A minibinder against a cyanobacterial ribosome-associated protein

The surface covered by this binder was a helical face of a ribosome-associated protein from Cyanobacteriota, with acidic and basic side chains interspersed among hydrophobic ones. The binder, 81 residues long, lay against it with its second and third helices. All structures and outcomes here came from prediction, and no binding was measured.

Target sequence: MKVPPEITYRGVDKTDAIEALVNEKIAKLERFCNYVSSCNVAIEKIHDRPKTGSPYRVRIDVTVPPSHEFVAENSSSEGKQYEPLNAAIRDAFEDAITQVRKLTERQQQSDKAKSH

Starting binder: GPLRELIELLKELRAVIYEPKRRVRRQAWKVEDFIRENRSRFDEELIEEALEVVDIAEVLSKREGYEALREYIGELERRAQ

A model of the two together, with the target as the first chain:
Amino acid sequence: MKVPPEITYRGVDKTDAIEALVNEKIAKLERFCNYVSSCNVAIEKIHDRPKTGSPYRVRIDVTVPPSHEFVAENSSSEGKQYEPLNAAIRDAFEDAITQVRKLTERQQQSDKAKSH
Amino acid sequence: GPLRELIELLKELRAVIYEPKRRVRRQAWKVEDFIRENRSRFDEELIEEALEVVDIAEVLSKREGYEALREYIGELERRAQ
Repeated sequence: MKVPPEITYRGVDKTDAIEALVNEKIAKLERFCNYVSSCNVAIEKIHDRPKTGSPYRVRIDVTVPPSHEFVAENSSSEGKQYEPLNAAIRDAFEDAITQVRKLTERQQQSDKAKSH
Repeated sequence: GPLRELIELLKELRAVIYEPKRRVRRQAWKVEDFIRENRSRFDEELIEEALEVVDIAEVLSKREGYEALREYIGELERRAQ
């Protein structure tokens, strides 16, 4: 990746375990698209919020040349009460990977349609 | 040993490959977690191979994912002998 990934924390303690998980997920994203130019991860604990979703917000800002930018976020999840931060991280990255895959598929289809 | 445990986790992923995507993804995460938690017990080349097969199982058609897992599991079983 041209720009080193950045991980920021608000209201969440940085731990070796969380850093390892996030770095693994960034590496997975790069396996699906090796020309991602930037990936910035923001992890925030939501205080005093309704309990209809995760107590964490994970936002991932991804840039893919030539000019594609997108945001991935964790969606509301009922299932993982035991490890809600890990669940939020996984959920946000699955969204990012899905978006990257759709982008690369569209680019491949466009390239074939234009035939050399 | 850790290789045999990895083989069993890959077999579990193969066993659910034809189920809904969320079920397959959850099993794939178990493999990824095991590899991460035991990284020092594996060669980096093996880690890269196993993670690539897990990616294939999540991304390609169910048939291609099943075949990739079957072939890799067989290879690992031969290494474990």

From helix 2 of the binder, Arg25 and Trp29 reached target Glu94, Glu32 paired with Lys25 and Lys28, Asp33 paired with Arg90, and Arg36 lay beside Glu24. Helix 3 met target Lys28, Arg31, Phe32 and Arg101. Each variant was made from, and compared with, the best design so far, called the current lead. All replacements were in the binder.

The first variant was V59W. Val59, in helix 3, packed against target Phe32 and Arg101, with a backbone hydrogen bond to the latter. The modelled interface improved greatly, and this variant became the current lead. Trp59 kept those contacts and also reached Ile97. The broad indole probably covered a hydrophobic patch that valine was too small to fill.

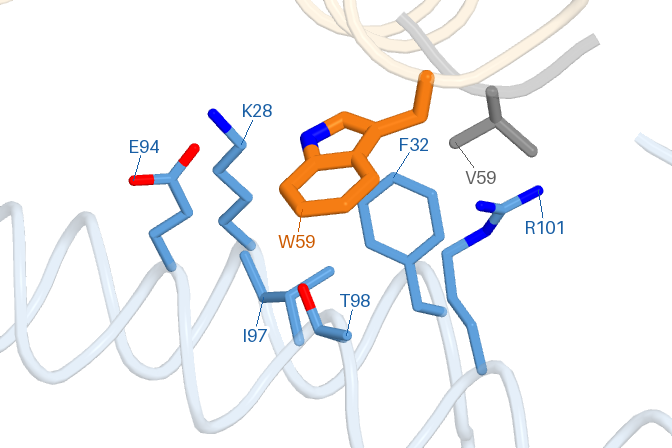
V59W among target Lys28, Phe32, Glu94, Ile97, Thr98 and Arg101, with the old side chain gray, the new one orange and target residues blue. Dashes in these pictures mark polar contacts in a single prediction; the text follows the consensus of the predictions, so the two can differ.

R22T, R36D and L60M came together. In helix 2, Arg22 formed a salt bridge with target Glu78, while Arg36 formed one with Glu24 and rested on Ala20 and Leu21. Leu60, in a loop, only grazed Arg101. The modelled interface deteriorated severely, and the binder could no longer be placed with confidence. An aspartate facing Glu24 was a plausible culprit, though the three effects could not be separated.

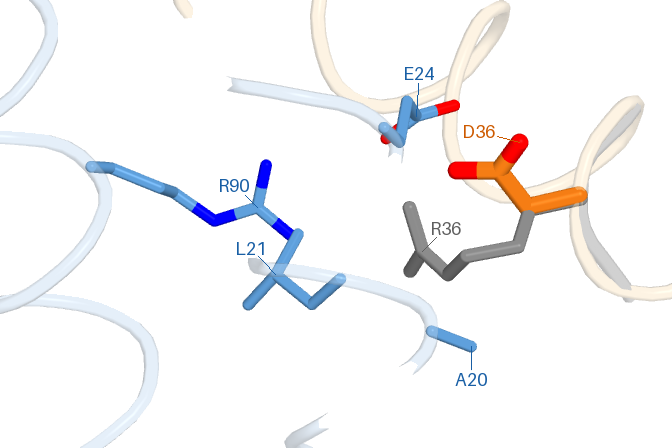
R36D, overlaid on the lead's pose, near target Ala20, Leu21, Glu24 and Arg90.

Another variant combined W29Y, D33E and R36E along helix 2. Trp29 lay against target Arg90, Asp33 paired with that same arginine, and Arg36 paired with Glu24. A large deterioration of the modelled interface followed, with no reliable pose. Repulsion between the new Glu36 and target Glu24 may have contributed, as may the disturbance of both residues facing Arg90.

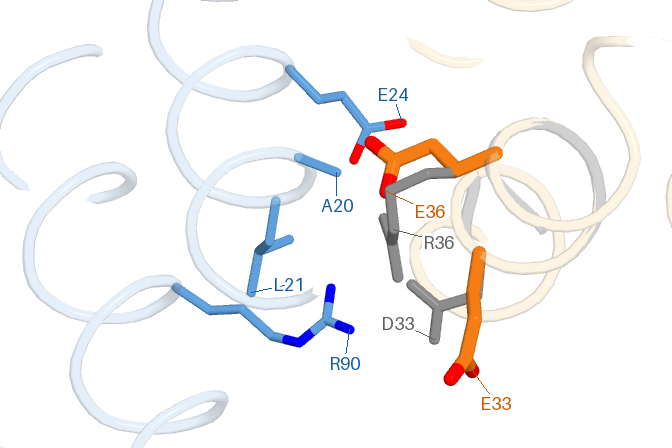
R36E and D33E, overlaid on the lead's pose, with target Ala20, Leu21, Glu24 and Arg90.

D55G removed a helix 3 side chain that made a salt bridge with target Arg31 and packed against Phe32. The modelled interface deteriorated sharply, leaving the binder's position uncertain. Glycine could supply neither charge nor packing, and it also tends to destabilize helices, so any of these could have been responsible.

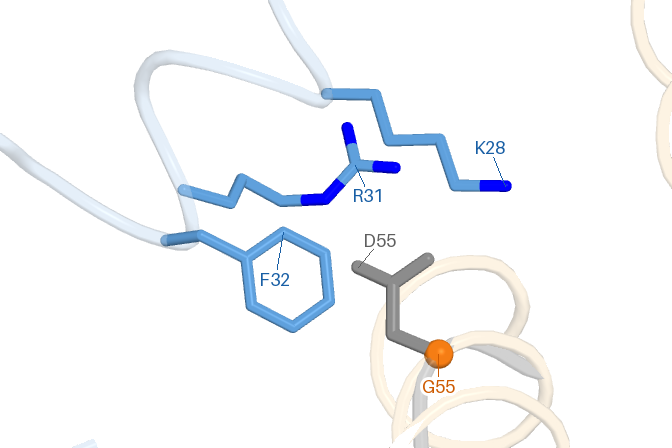
D55G, superposed on the lead's pose, beside target Lys28, Arg31 and Phe32.

Next came R22K, L51E and E58K. Arg22 paired with target Glu78, and in helix 3 Leu51 rested on Arg31 while Glu58 formed a salt bridge with Lys28. Together they made the modelled interface deteriorate badly, and no dependable arrangement emerged. Placing a lysine opposite Lys28 probably turned attraction into repulsion, although that replacement was not tested alone.

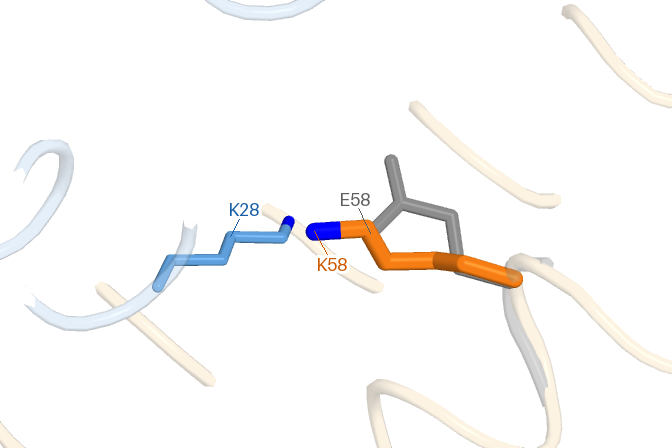
E58K, superposed on the lead's pose, opposite target Lys28.

W59F put a smaller aromatic ring in place of the tryptophan lying on target Phe32, Ile97 and Arg101. The deterioration in the modelled interface was large. Yet Phe59 kept those partners and the backbone hydrogen bond, and also touched Lys28 and Glu94. The contacts did not explain the loss, though the larger indole may simply have fitted the patch more closely.

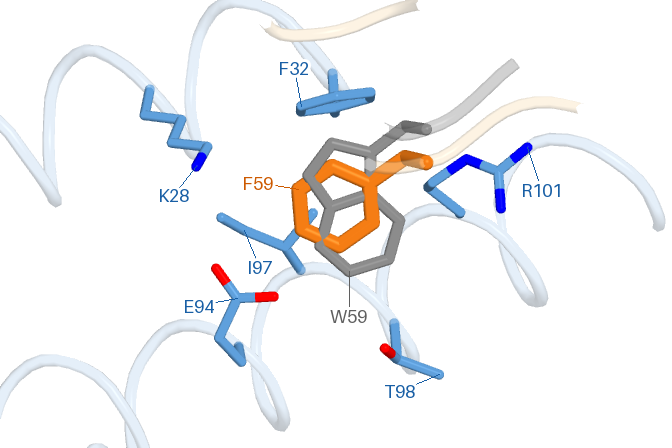
W59F with target Lys28, Phe32, Glu94, Ile97, Thr98 and Arg101.

R70D reversed a charge in helix 4, where Arg70 had no persistent contact with the target. The modelled interface was essentially unchanged, and the replacement was not kept. Asp70 also stayed clear of the target, presumably too distant for its charge to matter.

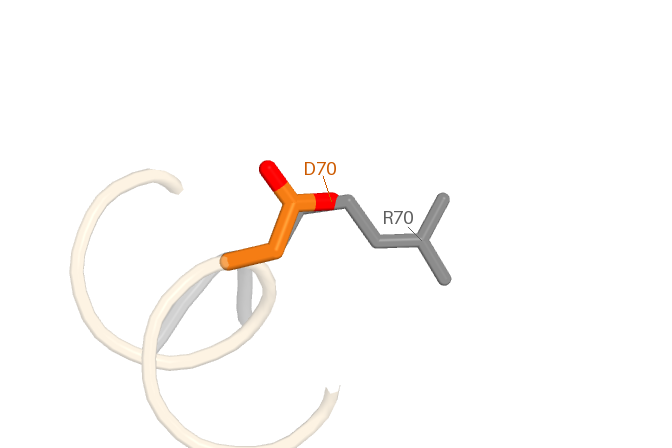
R70D, with no target residue near enough to be drawn.

In R36W, tryptophan replaced the arginine that spanned target Ala20 and Leu21 and paired with Glu24, close to the like-charged Arg90. Here the modelled interface deteriorated greatly. Trp36 packed against Glu24 and hydrogen-bonded to it, but the salt bridge and the contacts with Ala20 and Leu21 were gone. A rigid, neutral ring apparently could not substitute for a long, flexible chain with a charged tip.

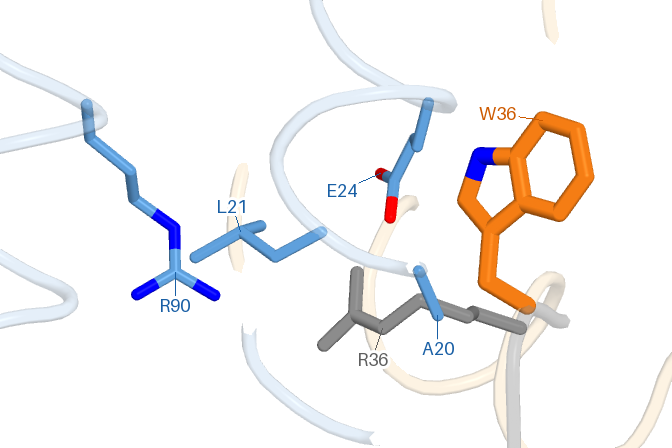
R36W beside target Ala20, Leu21, Glu24 and Arg90.

E58Q exchanged the acid paired with target Lys28 for an amide of nearly the same shape. The modelled interface deteriorated steeply, and the prediction settled on no trustworthy pose. Because so little but the charge had changed, the salt bridge was probably an important part of what held the lead in position.

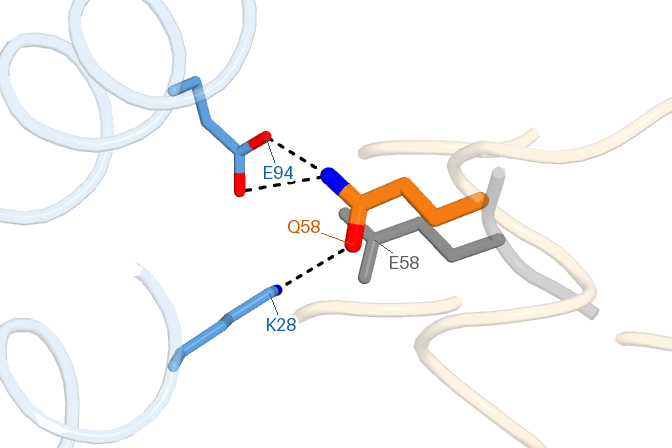
E58Q, overlaid on the lead's pose, near target Lys28 and Glu94.

L51Q introduced a polar side chain where leucine leaned on target Arg31. This left the modelled interface about where it was, and the current lead stayed. Gln51 still packed against Arg31 and added a hydrogen bond to it, perhaps an even trade for some of leucine's hydrophobic surface.

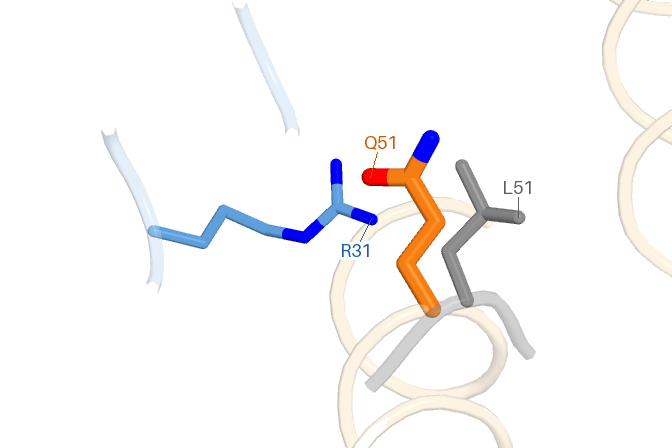
L51Q next to target Arg31.

L51G, E52H and E58Y all fell in helix 3. Leu51 touched target Arg31, Glu52 had no regular partner, and Glu58 paired with Lys28. The modelled interface deteriorated. Gly51 scarcely reached Arg31 and His52 found no steady contact, while Tyr58 packed against Glu94 and hydrogen-bonded to it. Elsewhere, binder Asp55 packed and paired with Lys28, and Arg25 gained a salt bridge to Glu78. These new contacts may have partly made up for the lost ones, which would explain a milder result than with E58Q.

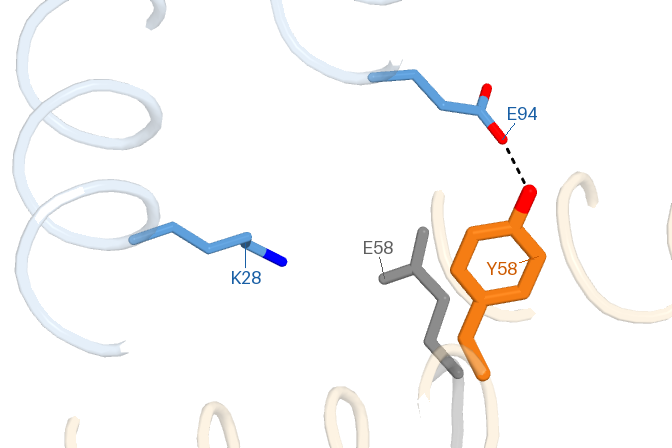
E58Y with target Lys28 and Glu94.

Helix 2 then received R22T, R25F and E32P. Arg22 paired with target Glu78, Arg25 with Glu94, and Glu32 with Lys25 and Lys28. The result was a severe deterioration of the modelled interface, without a credible pose. All three charges had gone, and proline probably distorted the helix as well, so no single cause could be assigned.

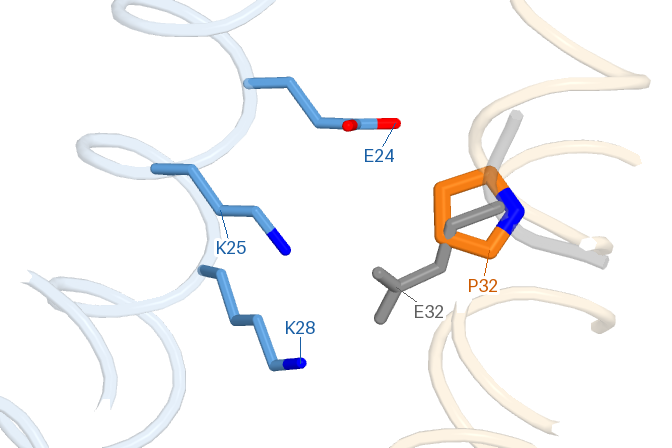
E32P, superposed on the lead's pose, facing target Glu24, Lys25 and Lys28.

R22N, on its own, changed the arginine that packed and paired with Glu78 in a target loop. The modelled interface held roughly steady, and the variant was not adopted. Asn22 hardly touched Glu78, which suggested that this salt bridge was dispensable and that the earlier losses involving position 22 owed more to the accompanying replacements.

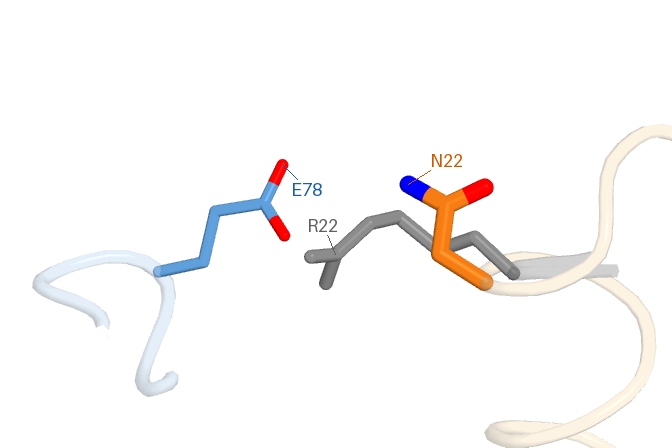
R22N near target Glu78.

E32V placed a branched hydrophobic residue where glutamate bridged target Lys25 and Lys28, near the like-charged Glu24. The modelled interface deteriorated drastically, and the binder's placement became unreliable. Pairing with the lysines apparently outweighed any repulsion from Glu24. Valine's modest preference for helices may have added to the cost.

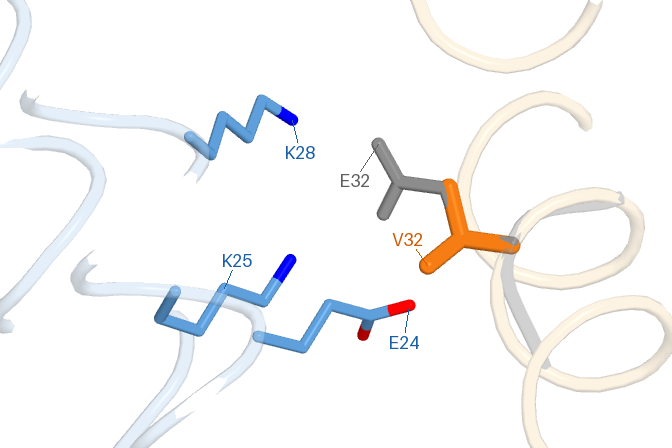
E32V, overlaid on the lead's pose, with target Glu24, Lys25 and Lys28.

L51I swapped the leucine against target Arg31 for its isomer. With it the modelled interface deteriorated. Ile51 still packed on Arg31, so the contacts offered no clear explanation. Branching next to the backbone may have suited the helix or the local fit less well.

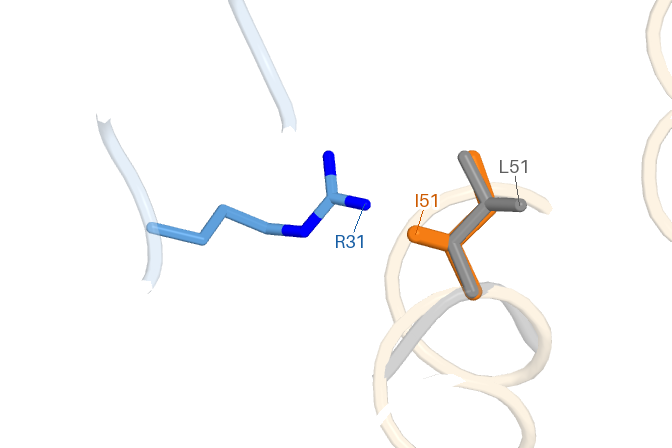
L51I beside target Arg31.

L51S put a short polar residue at the same contact with target Arg31. A large deterioration appeared in the modelled interface. Ser51 made only glancing contact, binder Asp55 gained a salt bridge to Lys28, and Arg36 lost its packing against Glu24. Serine was probably too short to support Arg31, letting the binder shift. Length was unlikely to be the whole story, since the glycine variant, with its other replacements, had lost less.

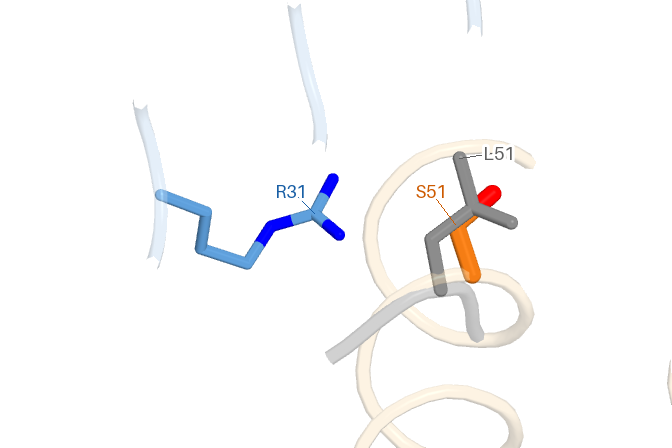
L51S beside target Arg31.

R36L, D55S and W59L spanned both contacting helices. Arg36 engaged target Ala20, Leu21 and Glu24, Asp55 engaged Arg31 and Phe32, and Trp59 covered Phe32, Ile97 and Arg101. The modelled interface deteriorated heavily. Leu36 only packed against Glu24, Ser55 kept Phe32 but hydrogen-bonded to Lys28 instead of pairing with Arg31, and Leu59 lost Arg101. Binder Arg25 now paired with Asp91, Glu32 with Arg90, and Leu51 touched Glu24. This suggested a shifted binder whose new contacts did not repay the combined losses.

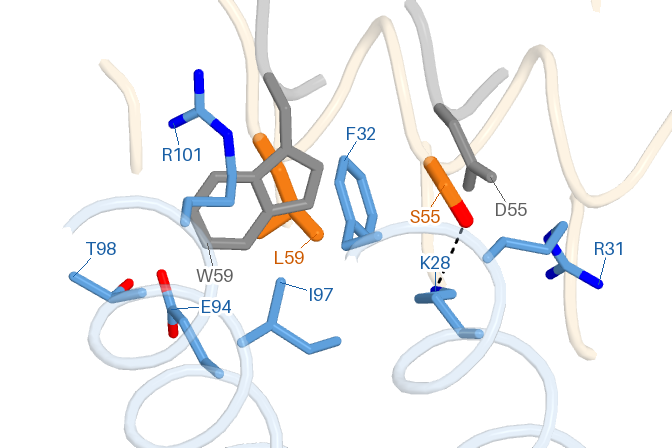
W59L and D55S among target Lys28, Arg31, Phe32, Glu94, Ile97, Thr98 and Arg101.

R22K, L51Q and L60Y were then combined. Arg22 paired with target Glu78, Leu51 rested on Arg31, and Leu60 brushed Arg101. The modelled interface improved, and the variant became the current lead with all three replacements. Lys22 made little contact with Glu78, Gln51 packed and hydrogen-bonded with Arg31, and Tyr60 lightly touched Phe32 and Arg101. L51Q alone had made little difference, so the gain presumably involved the other replacements or the combination. The contacts did not settle which.

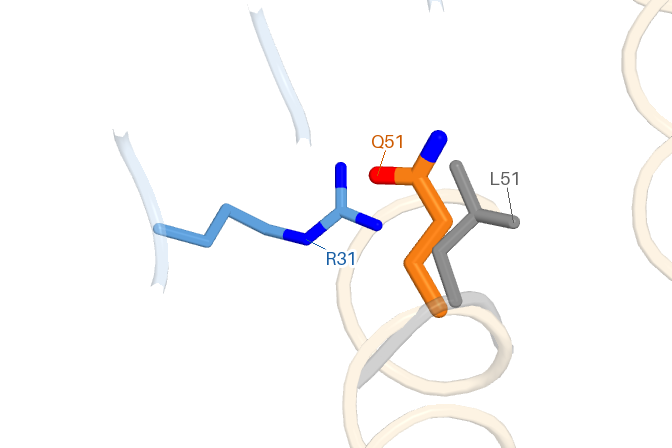
L51Q against target Arg31.

R36K, Q51E and W59F were made in this new lead. Arg36 still lay across target Ala20, Leu21 and Glu24, Gln51 held Arg31, and Trp59 now touched Phe32, Glu94, Ile97, Thr98 and Arg101. The modelled interface deteriorated by a wide margin. Lys36 kept the Glu24 salt bridge but none of the packing, and Glu51 made no lasting contact despite its charge being opposite to that of Arg31. Phe59 gained Lys28 but lost Thr98 and the packing on Arg101. Binder Arg25 paired with Asp91, Glu32 paired with Arg90, and Trp29 hydrogen-bonded to Glu94, again suggesting a shift. W59F had been costly alone and probably contributed, leaving the shares of the other two unknown.

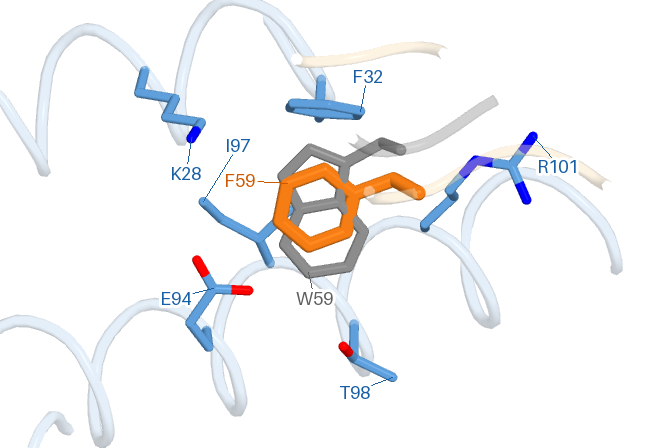
W59F surrounded by target Lys28, Phe32, Glu94, Ile97, Thr98 and Arg101.

The best design overall carried R22K, L51Q, V59W and L60Y. Its modelled interface was confidently predicted and greatly improved over the start.

Final binder: GPLRELIELLKELRAVIYEPKKRVRRQAWKVEDFIRENRSRFDEELIEEAQEVVDIAEWYSKREGYEALREYIGELERRAQ

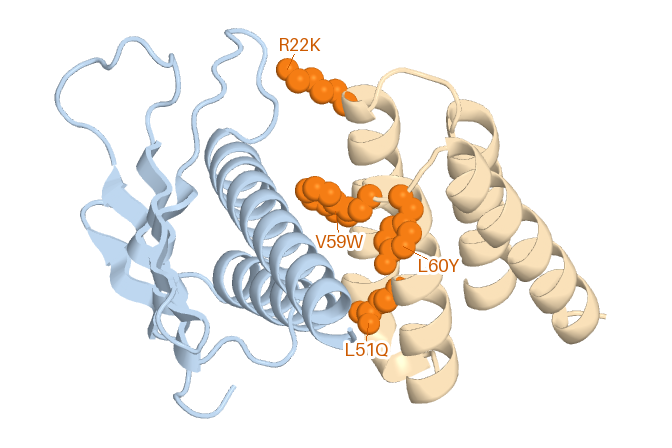
The whole final complex, with the target pale blue, the binder pale orange and the side chains that differ from the start as orange spheres.

The predictions favored a large aromatic anchor supported by complementary charges. Tryptophan at binder position 59, covering target Phe32, Ile97 and Arg101, gave the only gain traceable to a single replacement, and even phenylalanine fell far short. The predictions also favored acids facing the target's basic residues: Glu32 for Lys25 and Lys28, Asp55 for Arg31, and Glu58 for Lys28. Position 36 did best with arginine, which could both pair with Glu24 and lie over Ala20 and Leu21. Position 51 suited leucine or glutamine, long enough to reach Arg31 and unbranched near the backbone. Binder Arg25 against Glu94, and Trp29 and Asp33 against Arg90, remained in the interface but were never tested singly. Positions 22 and 70 tolerated change, and Tyr60 was of uncertain individual value. The changes to avoid, on these predictions, were shrinking the tryptophan anchor, neutralizing or reversing the charges at 32, 36, 55 and 58, and putting serine or isoleucine at 51.